Designing a nanobody against an ABM domain-containing protein

The target is an ABM domain-containing protein from Actinomycetota.

Target sequence: MMATQVVRHFSSAVDPSDVDRVRRLFLEDVRPAFAGLPGCLGIELLINVTSNAGGLVDGMAMSRWESREAMDDALASRGVQEALVRITQFLRQEPVTRTFEVTA

Starting nanobody, numbered sequentially along the chain: QVQLQESGGGLVQPGGSLTLSCAASGYSDNTVALGWFRQAPGKENEGVAAIFVSDGSTTYADSVKGRFTISRDNAKDTVYLRMNSLKPEDTAIYYCASHEWDPPEPELKTYWGQGTQVTVSS

In silico complex, binder last:
């Protein structure tokens, strides 16, 4: 029996002047907080390169997990919680989160 | 439910200093960090500083690094923001914030105080 993999999107927007700092925060804090957690298959930071309405830069942290349970457990970990607090300092929009099953 | 009460705002000249206080009650073991956000006229909220309850480490917005210091007393009921070298662009409503984790829901929740006005003008 195979557990269904899931993908989580965490989307928001930041000031253009903060993009480099957000990228560094991701590499220094976010990715290490996710690395090695059970069932984490990876996490990437995506930046919208086509449209940045309102003078902000749209971005997304996208993570992939072996199962929904693994994702839920990881998101409850202290390291991930603290990384999320650090990210919220840069967000100019309330983040939108969505979780998807991988069906194909 | 966490309750947050800010105080210490006011009018100050450029280059001046001000210390904000936040009295906090109703915190639980799920509190990840305490901090400050601000909202300038016509702008979105932005994070200013946070202090992590686990180890007391801090993070700051680049615009305030070296000028502002967040701290928390040993009783963990009060958070301070010491603001030095204030500039007109620091003019804003400052909100105390509590970042709470509510498992099993994978959602960090931020609770806000009522805000205190800081005005920096010559």
């Amino acid at each position: 029996m195979m557990a269904t993999q899931v993908v989580r999107h965490f989307s928001s927007a930041v000031d253009p002047s903060d993009v480099d700092r957000v990228r560094r925060l991701f590499l220094e804090d976010v990715r290490p907080a996710f690395a090695g957690l059970p069932g984490c298959l990876g996490i990437e930071l995506l930046i919208n390169v086509t449209s940045n309405a309102g003078g902000l830069v749209d971005g997304m942290a996208m993570s992939r997990w072996e199962s929904r349970e693994a994702m839920d457990d990881a998101l409850a970990s202290r390291g991930v919680q603290e990384a999320l607090v650090r990210i919220t300092q840069f967000l100019r929009q309330e983040p939108v989160t969505r979780t998807f099953e991988v069906t194909a | 439910q966490v309750q947050l009460q800010e105080s210490g705002g006011g009018l100050v000249q450029p280059g001046g200093s001000l210390t904000l206080s936040c009295a906090a009650s109703g915190y639980s073991d799920n509190t990840v960090a305490l901090g400050w956000f601000r909202q300038a006229p016509g702008k979105e909220n932005e994070g200013v500083a946070a202090i992590f309850v686990s180890d007391g480490s801090t993070t700051y917005a680049d615009s305030v690094k070296g000028r502002f210091t967040i701290s928390r007393d040993n009783a963990k009921d009060t958070v301070y923001l010491r603001m030095n070298s204030l500039k007109p662009e620091d003019t804003a409503i400052y909100y105390c914030a509590s970042h709470e984790w509510d498992p099993p829901e994978p959602e960090l929740k931020t609770y806000w105080g009522q805000g205190t006005q800081v005005t920096v003008s010559s």

All structures and effects on binding described here are computed, not measured.

The first round makes the change S57A in the binder's CDR2, where Ser57 only grazes the target's Arg86. Binding of this variant is predicted to be weaker than that of the starting design, which remains the parent, meaning the best design so far. Ala57 has no steady contact, although the binder's Thr31 gains a backbone hydrogen bond to the target's Arg78. The serine hydroxyl may help, but the contacts do not explain the loss well.

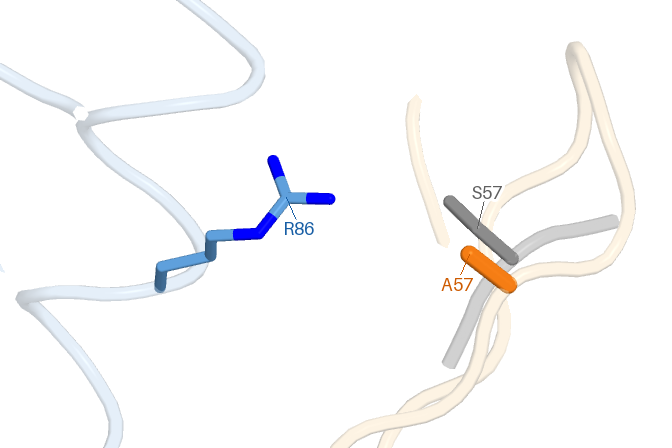
S57A beside the target's Arg86, with the old side chain in gray, the new one in orange and target residues in blue. Each close-up shows one of several predicted models, with close polar atoms joined by dashes; only those that persist from model to model count as bonds in the text.

Round 2 tries H99Y in CDR3, where the binder's His99 rests against Val85 in a target helix. The change appears beneficial to predicted binding, and this variant becomes the parent. Tyr99 keeps the Val85 contact, also packs against the target's Thr88 and hydrogen-bonds to its Gln89. The longer side chain probably helps by covering the next helical turn while offering a hydroxyl to the glutamine amide.

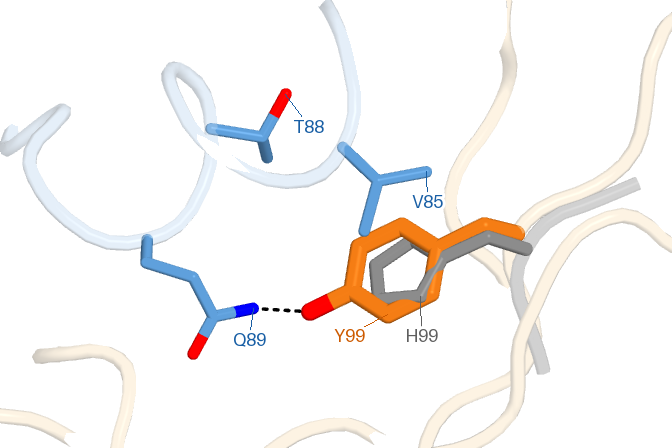
H99Y with the target's Val85, Thr88 and Gln89.

Round 3 combines T59S in CDR2 with the reversal Y99H. The binder's Thr59 brushes the target's Gln89, while Tyr99 engages Val85, Thr88 and Gln89. This binder is predicted to hold the target less tightly than the parent does, and both changes are dropped. Ser59 lies loosely by the target's Arg86 and Gln89, and His99 retains only Val85. Given round 2, losing the tyrosine is the likely cause.

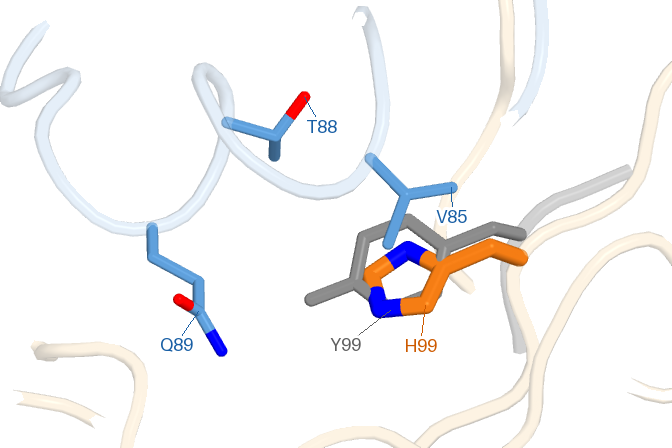
Y99H with the target's Val85, Thr88 and Gln89.

Round 4 brings V32R and A33P in CDR1 and A50Q in CDR2. The binder's Val32 packs against the target's Gln81, Glu82 and Val85, Ala33 against Val85, and Ala50 sits lightly by Val85 and Gln89. Predicted binding is far weaker, so the parent stays. No reliable complex emerges from which to read contacts. Long polar side chains might crowd the helix, or proline might distort the loop.

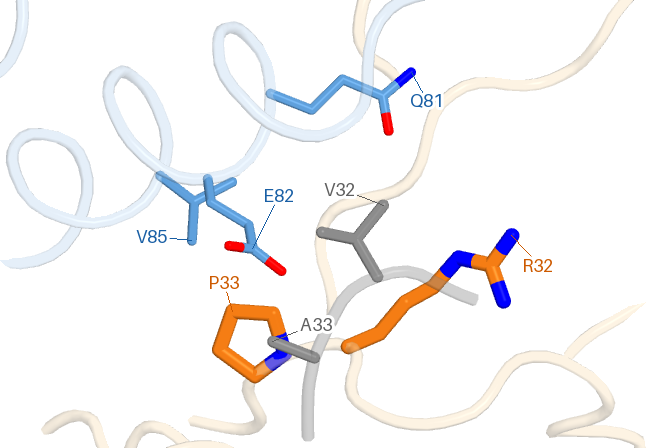
V32R and A33P with the target's Gln81, Glu82 and Val85.

Round 5 pairs A50V with Y99R, replacing the alanine near the target's Val85 and Gln89 and the tyrosine that spans these and Thr88. The pair appears highly detrimental to modelled binding and is discarded. Again the binder cannot be placed with confidence. Arginine may be a poor substitute for a ring on this uncharged patch, though the branched valine could also be responsible.

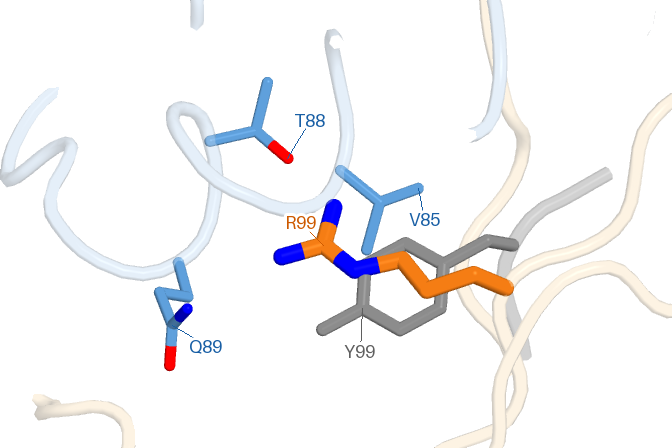
Y99R with the target's Val85, Thr88 and Gln89.

Round 6 alters CDR2 with F52M, S54I and S57D. The binder's Phe52 lies across the target's Glu82, Val85 and Arg86, Ser54 touches Arg78 and hydrogen-bonds to Glu82, and Ser57 skims Arg86. The variant is expected to engage the target far less tightly than the parent, which is retained. Its position on the target is uncertain. Losing the broad phenyl ring is a plausible cause, but the three changes cannot be separated.

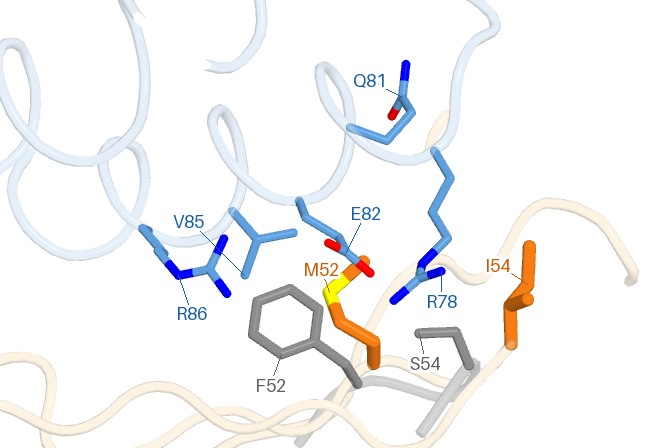
F52M and S54I with the target's Arg78, Gln81, Glu82, Val85 and Arg86.

Round 7 tests W101F in CDR3, where the binder's Trp101 covers the target's Leu75, Ala76 and Gln81. Predicted binding is on par with that of the parent, so Trp101 stays. Phe101 reaches the same target residues, which suggests that a single aromatic ring is enough here.

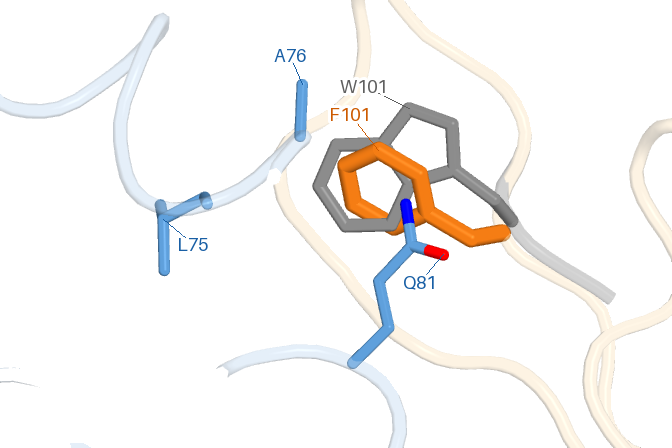
W101F with the target's Leu75, Ala76 and Gln81.

Round 8 combines S28N in CDR1 with W101Y and T110R in CDR3. Ser28 has no steady contact, Trp101 lies on the target's Leu75, Ala76 and Gln81, and Thr110 just reaches its Thr88. The set appears beneficial to predicted binding and is carried forward. Asn28 stays clear of the target, Tyr101 keeps Ala76 and Gln81, and Arg110 forms a salt bridge with the target's Glu94. The binder's Glu107 also pairs with the target's Arg8, while the binder's Pro106 loses its backbone hydrogen bond to that arginine. The new charge pairs may explain the gain, although no change is tested alone.

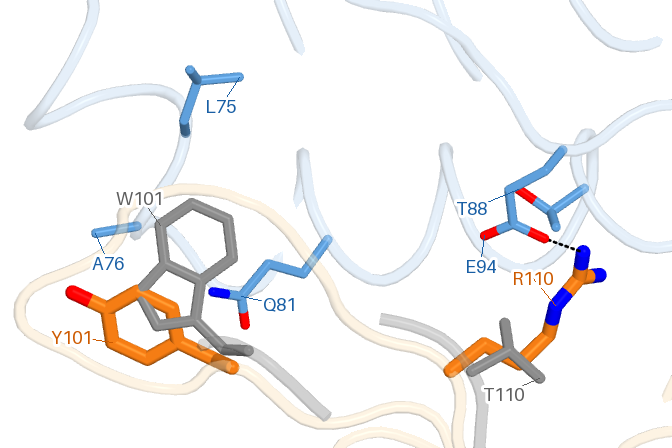
W101Y and T110R with the target's Leu75, Ala76, Gln81, Thr88 and Glu94.

Round 9 introduces D29Y in CDR1, with Y101T and E107W. Asp29 makes no lasting contact, Tyr101 rests on the target's Ala76 and Gln81, and Glu107 pairs with its Arg8 and hydrogen-bonds to its Thr97. This binder is modelled as engaging much less tightly, and the parent stands. Tyr29 finds no partner, Thr101 keeps only Gln81, and Trp107 hardly reaches Arg8. The framework's Glu46 also loses its salt bridge to the target's Arg92. Removing both a ring and a complementary charge from CDR3 probably costs much of the grip.

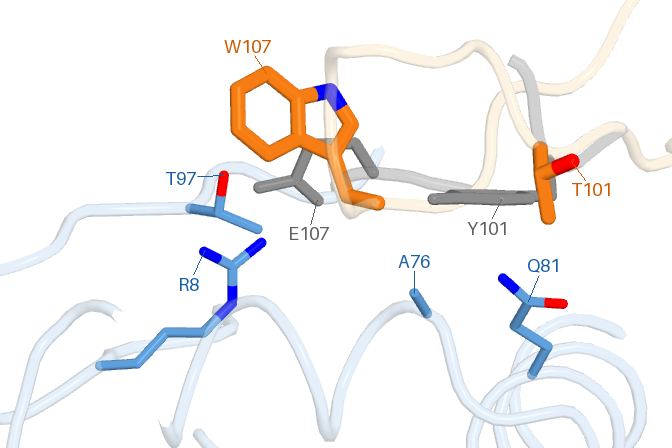
E107W and Y101T with the target's Arg8, Ala76, Gln81 and Thr97.

Round 10 makes D29E, F52Y and S54T. The binder's Asp29 has no steady partner, Phe52 packs against the target's Glu82, Val85 and Arg86, and Ser54 hydrogen-bonds to Glu82. Binding is predicted to be far weaker, and none of the changes is kept. The modelled complex is too uncertain to show why. As in round 6, positions 52 and 54 change together, so neither can be blamed alone.

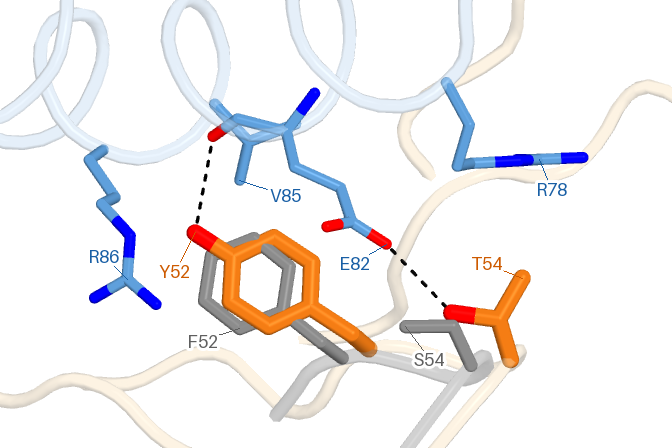
F52Y and S54T with the target's Arg78, Glu82, Val85 and Arg86.

Round 11 tests A50S, at an alanine that now packs against the target's Gln89. The change appears strongly detrimental to predicted binding and is dropped. Ser50 gains a hydrogen bond to Gln89, but the backbone of the binder's Ala49 loses its own. The hydroxyl may divert the glutamine from a better arrangement, so a new hydrogen bond need not be a net gain.

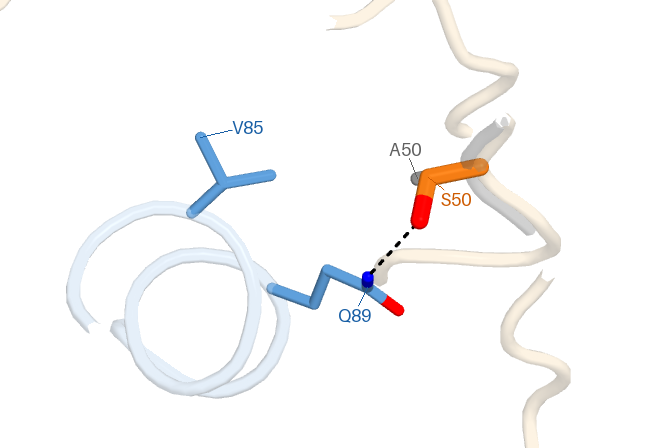
A50S with the target's Val85 and Gln89.

Round 12 combines A50L, Y99V and Y101F. Ala50 contacts the target's Gln89, Tyr99 its Val85, Thr88 and Gln89, and Tyr101 its Ala76 and Gln81. The variant is expected to bind less tightly than the parent, which stays. Leu50 still packs on Gln89, Val99 keeps Val85 and Thr88 without the hydrogen bond, and Phe101 lies on the target's Leu75, Gln81 and Leu84. The binder's Ala49 loses its bond to Gln89 and Glu107 its salt bridge to Arg8. New contacts, including a bond from the binder's Thr59 to Gln89, apparently do not compensate.

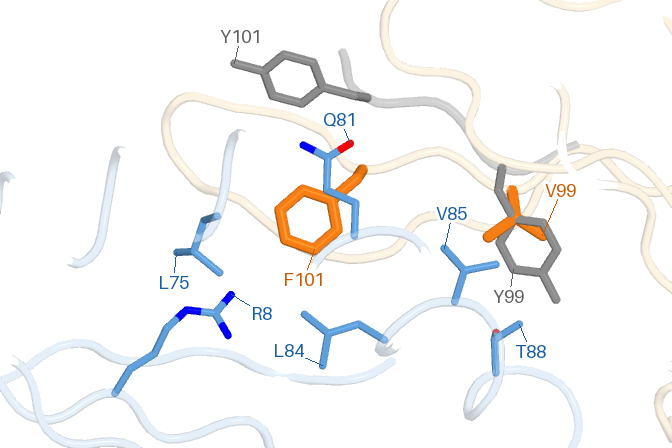
Y101F and Y99V, with the old binder laid onto the new pose, beside the target's Arg8, Leu75, Gln81, Leu84, Val85 and Thr88.

Round 13 tries A50Q, T58A and Y99N. Ala50 and Tyr99 both meet the target's Gln89, the tyrosine also covers Val85 and Thr88, and Thr58 in CDR2 grazes Arg86. Predicted binding falls far below that of the parent, and the set is discarded. Gln50 makes only glancing contact, Ala58 has no steady partner, and Asn99 keeps just Val85. The framework's Phe37 also leaves Gln89. Weaker packing around that glutamine probably outweighs new hydrogen bonds to the target's Arg78 and Arg86.

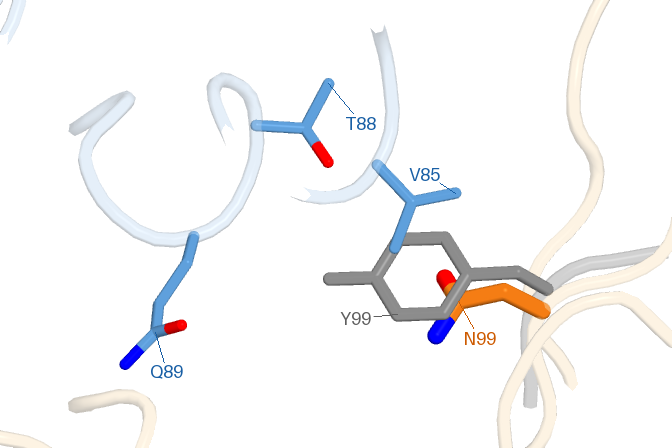
Y99N with the target's Val85, Thr88 and Gln89.

Round 14 makes two reversals, Y99H and R110T, removing the tyrosine on the target's Val85, Thr88 and Gln89 and the arginine paired with its Glu94. Together they appear detrimental to predicted binding, so the parent is kept. His99 touches only Val85, Thr110 has no steady contact, and the binder's Ala49 and Ala50 lose hold of Gln89. This fits the earlier evidence for Tyr99 but does not isolate the value of Arg110.

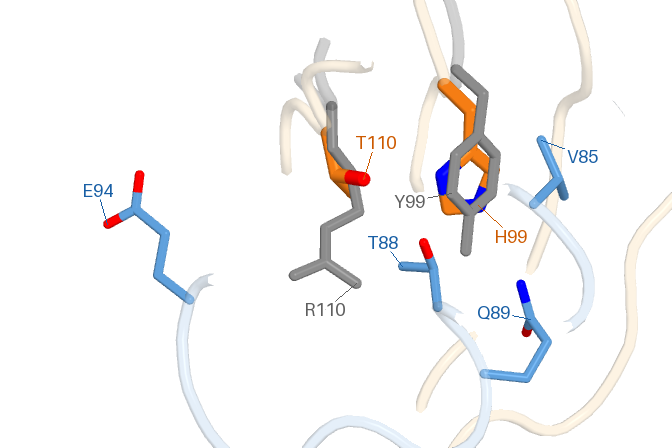
Y99H and R110T with the target's Val85, Thr88, Gln89 and Glu94.

Round 15 brings V53A in CDR2, with P106V and K109M in CDR3. Of the old residues, only Pro106 has a steady contact, with the target's Leu75. This binder is predicted to engage the target more tightly and becomes the parent. Val106 packs against the target's Asp72 as well as Leu75, while Ala53 and Met109 have no steady partners. The binder's Val32 gains contacts with the target's Arg78 and Val85, though framework contacts with Arg92 and Gln89 are lost. Wider packing by Val106 may help, but indirect effects of the other changes are also possible.

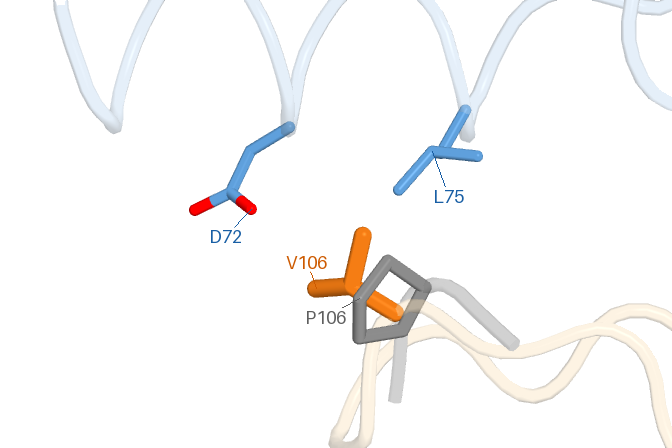
P106V with the target's Asp72 and Leu75.

Round 16 pairs G35S in CDR1 with S54Y. Gly35 barely reaches the target's Gln89, and Ser54 hydrogen-bonds to its Glu82. Predicted binding is stronger than that of the parent, and both changes are kept. Ser35 remains marginal, while Tyr54 trades the hydrogen bond for packing against the target's Arg78. The binder's Glu107 gains packing on the target's Thr97, although the binder's Asp55 now lies near the like-charged Glu82. A flat ring suits an arginine side chain, which may explain the gain, but Ser35 could contribute too.

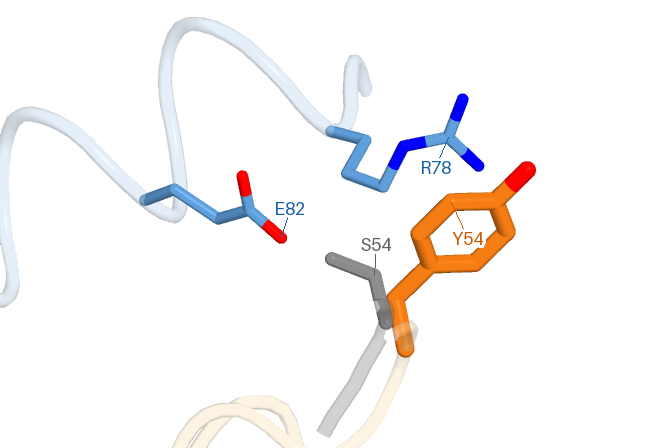
S54Y with the target's Arg78 and Glu82.

This design is the best overall, with a confidently modelled interface and predicted binding far stronger than at the start. It carries S28N, G35S, V53A, S54Y, H99Y, W101Y, P106V, K109M and T110R.

Final sequence: QVQLQESGGGLVQPGGSLTLSCAASGYNDNTVALSWFRQAPGKENEGVAAIFAYDGSTTYADSVKGRFTISRDNAKDTVYLRMNSLKPEDTAIYYCASYEYDPPEVELMRYWGQGTQVTVSS

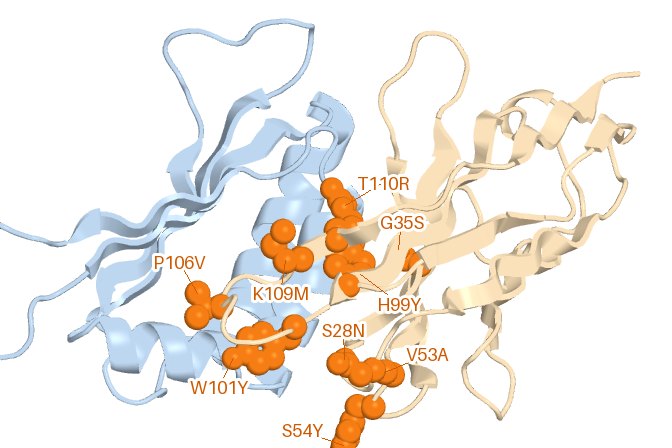
The final complex, with the target in pale blue, the binder in pale orange and side chains that differ from the start as orange spheres.

The predictions favor a binder that covers the target's helical surface from Arg78 to Gln89 with aromatic and small nonpolar side chains. The best-supported choice is Tyr99, which packs on the target's Val85 and Thr88 and hydrogen-bonds to Gln89. Alanine is favored at binder position 50, where Gln89 also meets the framework's Phe37 and the backbone of Gly47 and Ala49. Position 101 accepts different aromatic rings against the target's Ala76 and Gln81. With less direct evidence, the predictions favor the binder's Phe52 over Glu82, Val85 and Arg86, Tyr54 against Arg78, Val106 against Asp72 and Leu75, and small residues at positions 32 and 33.

Around this core, the favored design matches charges, pairing the binder's Glu107, Arg110 and Asp62 with the target's Arg8, Glu94 and Arg21, respectively. The predictions argue against serine at binder position 50, alanine at 57 and histidine at 99. Other replacements of Ala50, Phe52, Tyr99 or Glu107 call for caution, although each was tried only alongside other changes.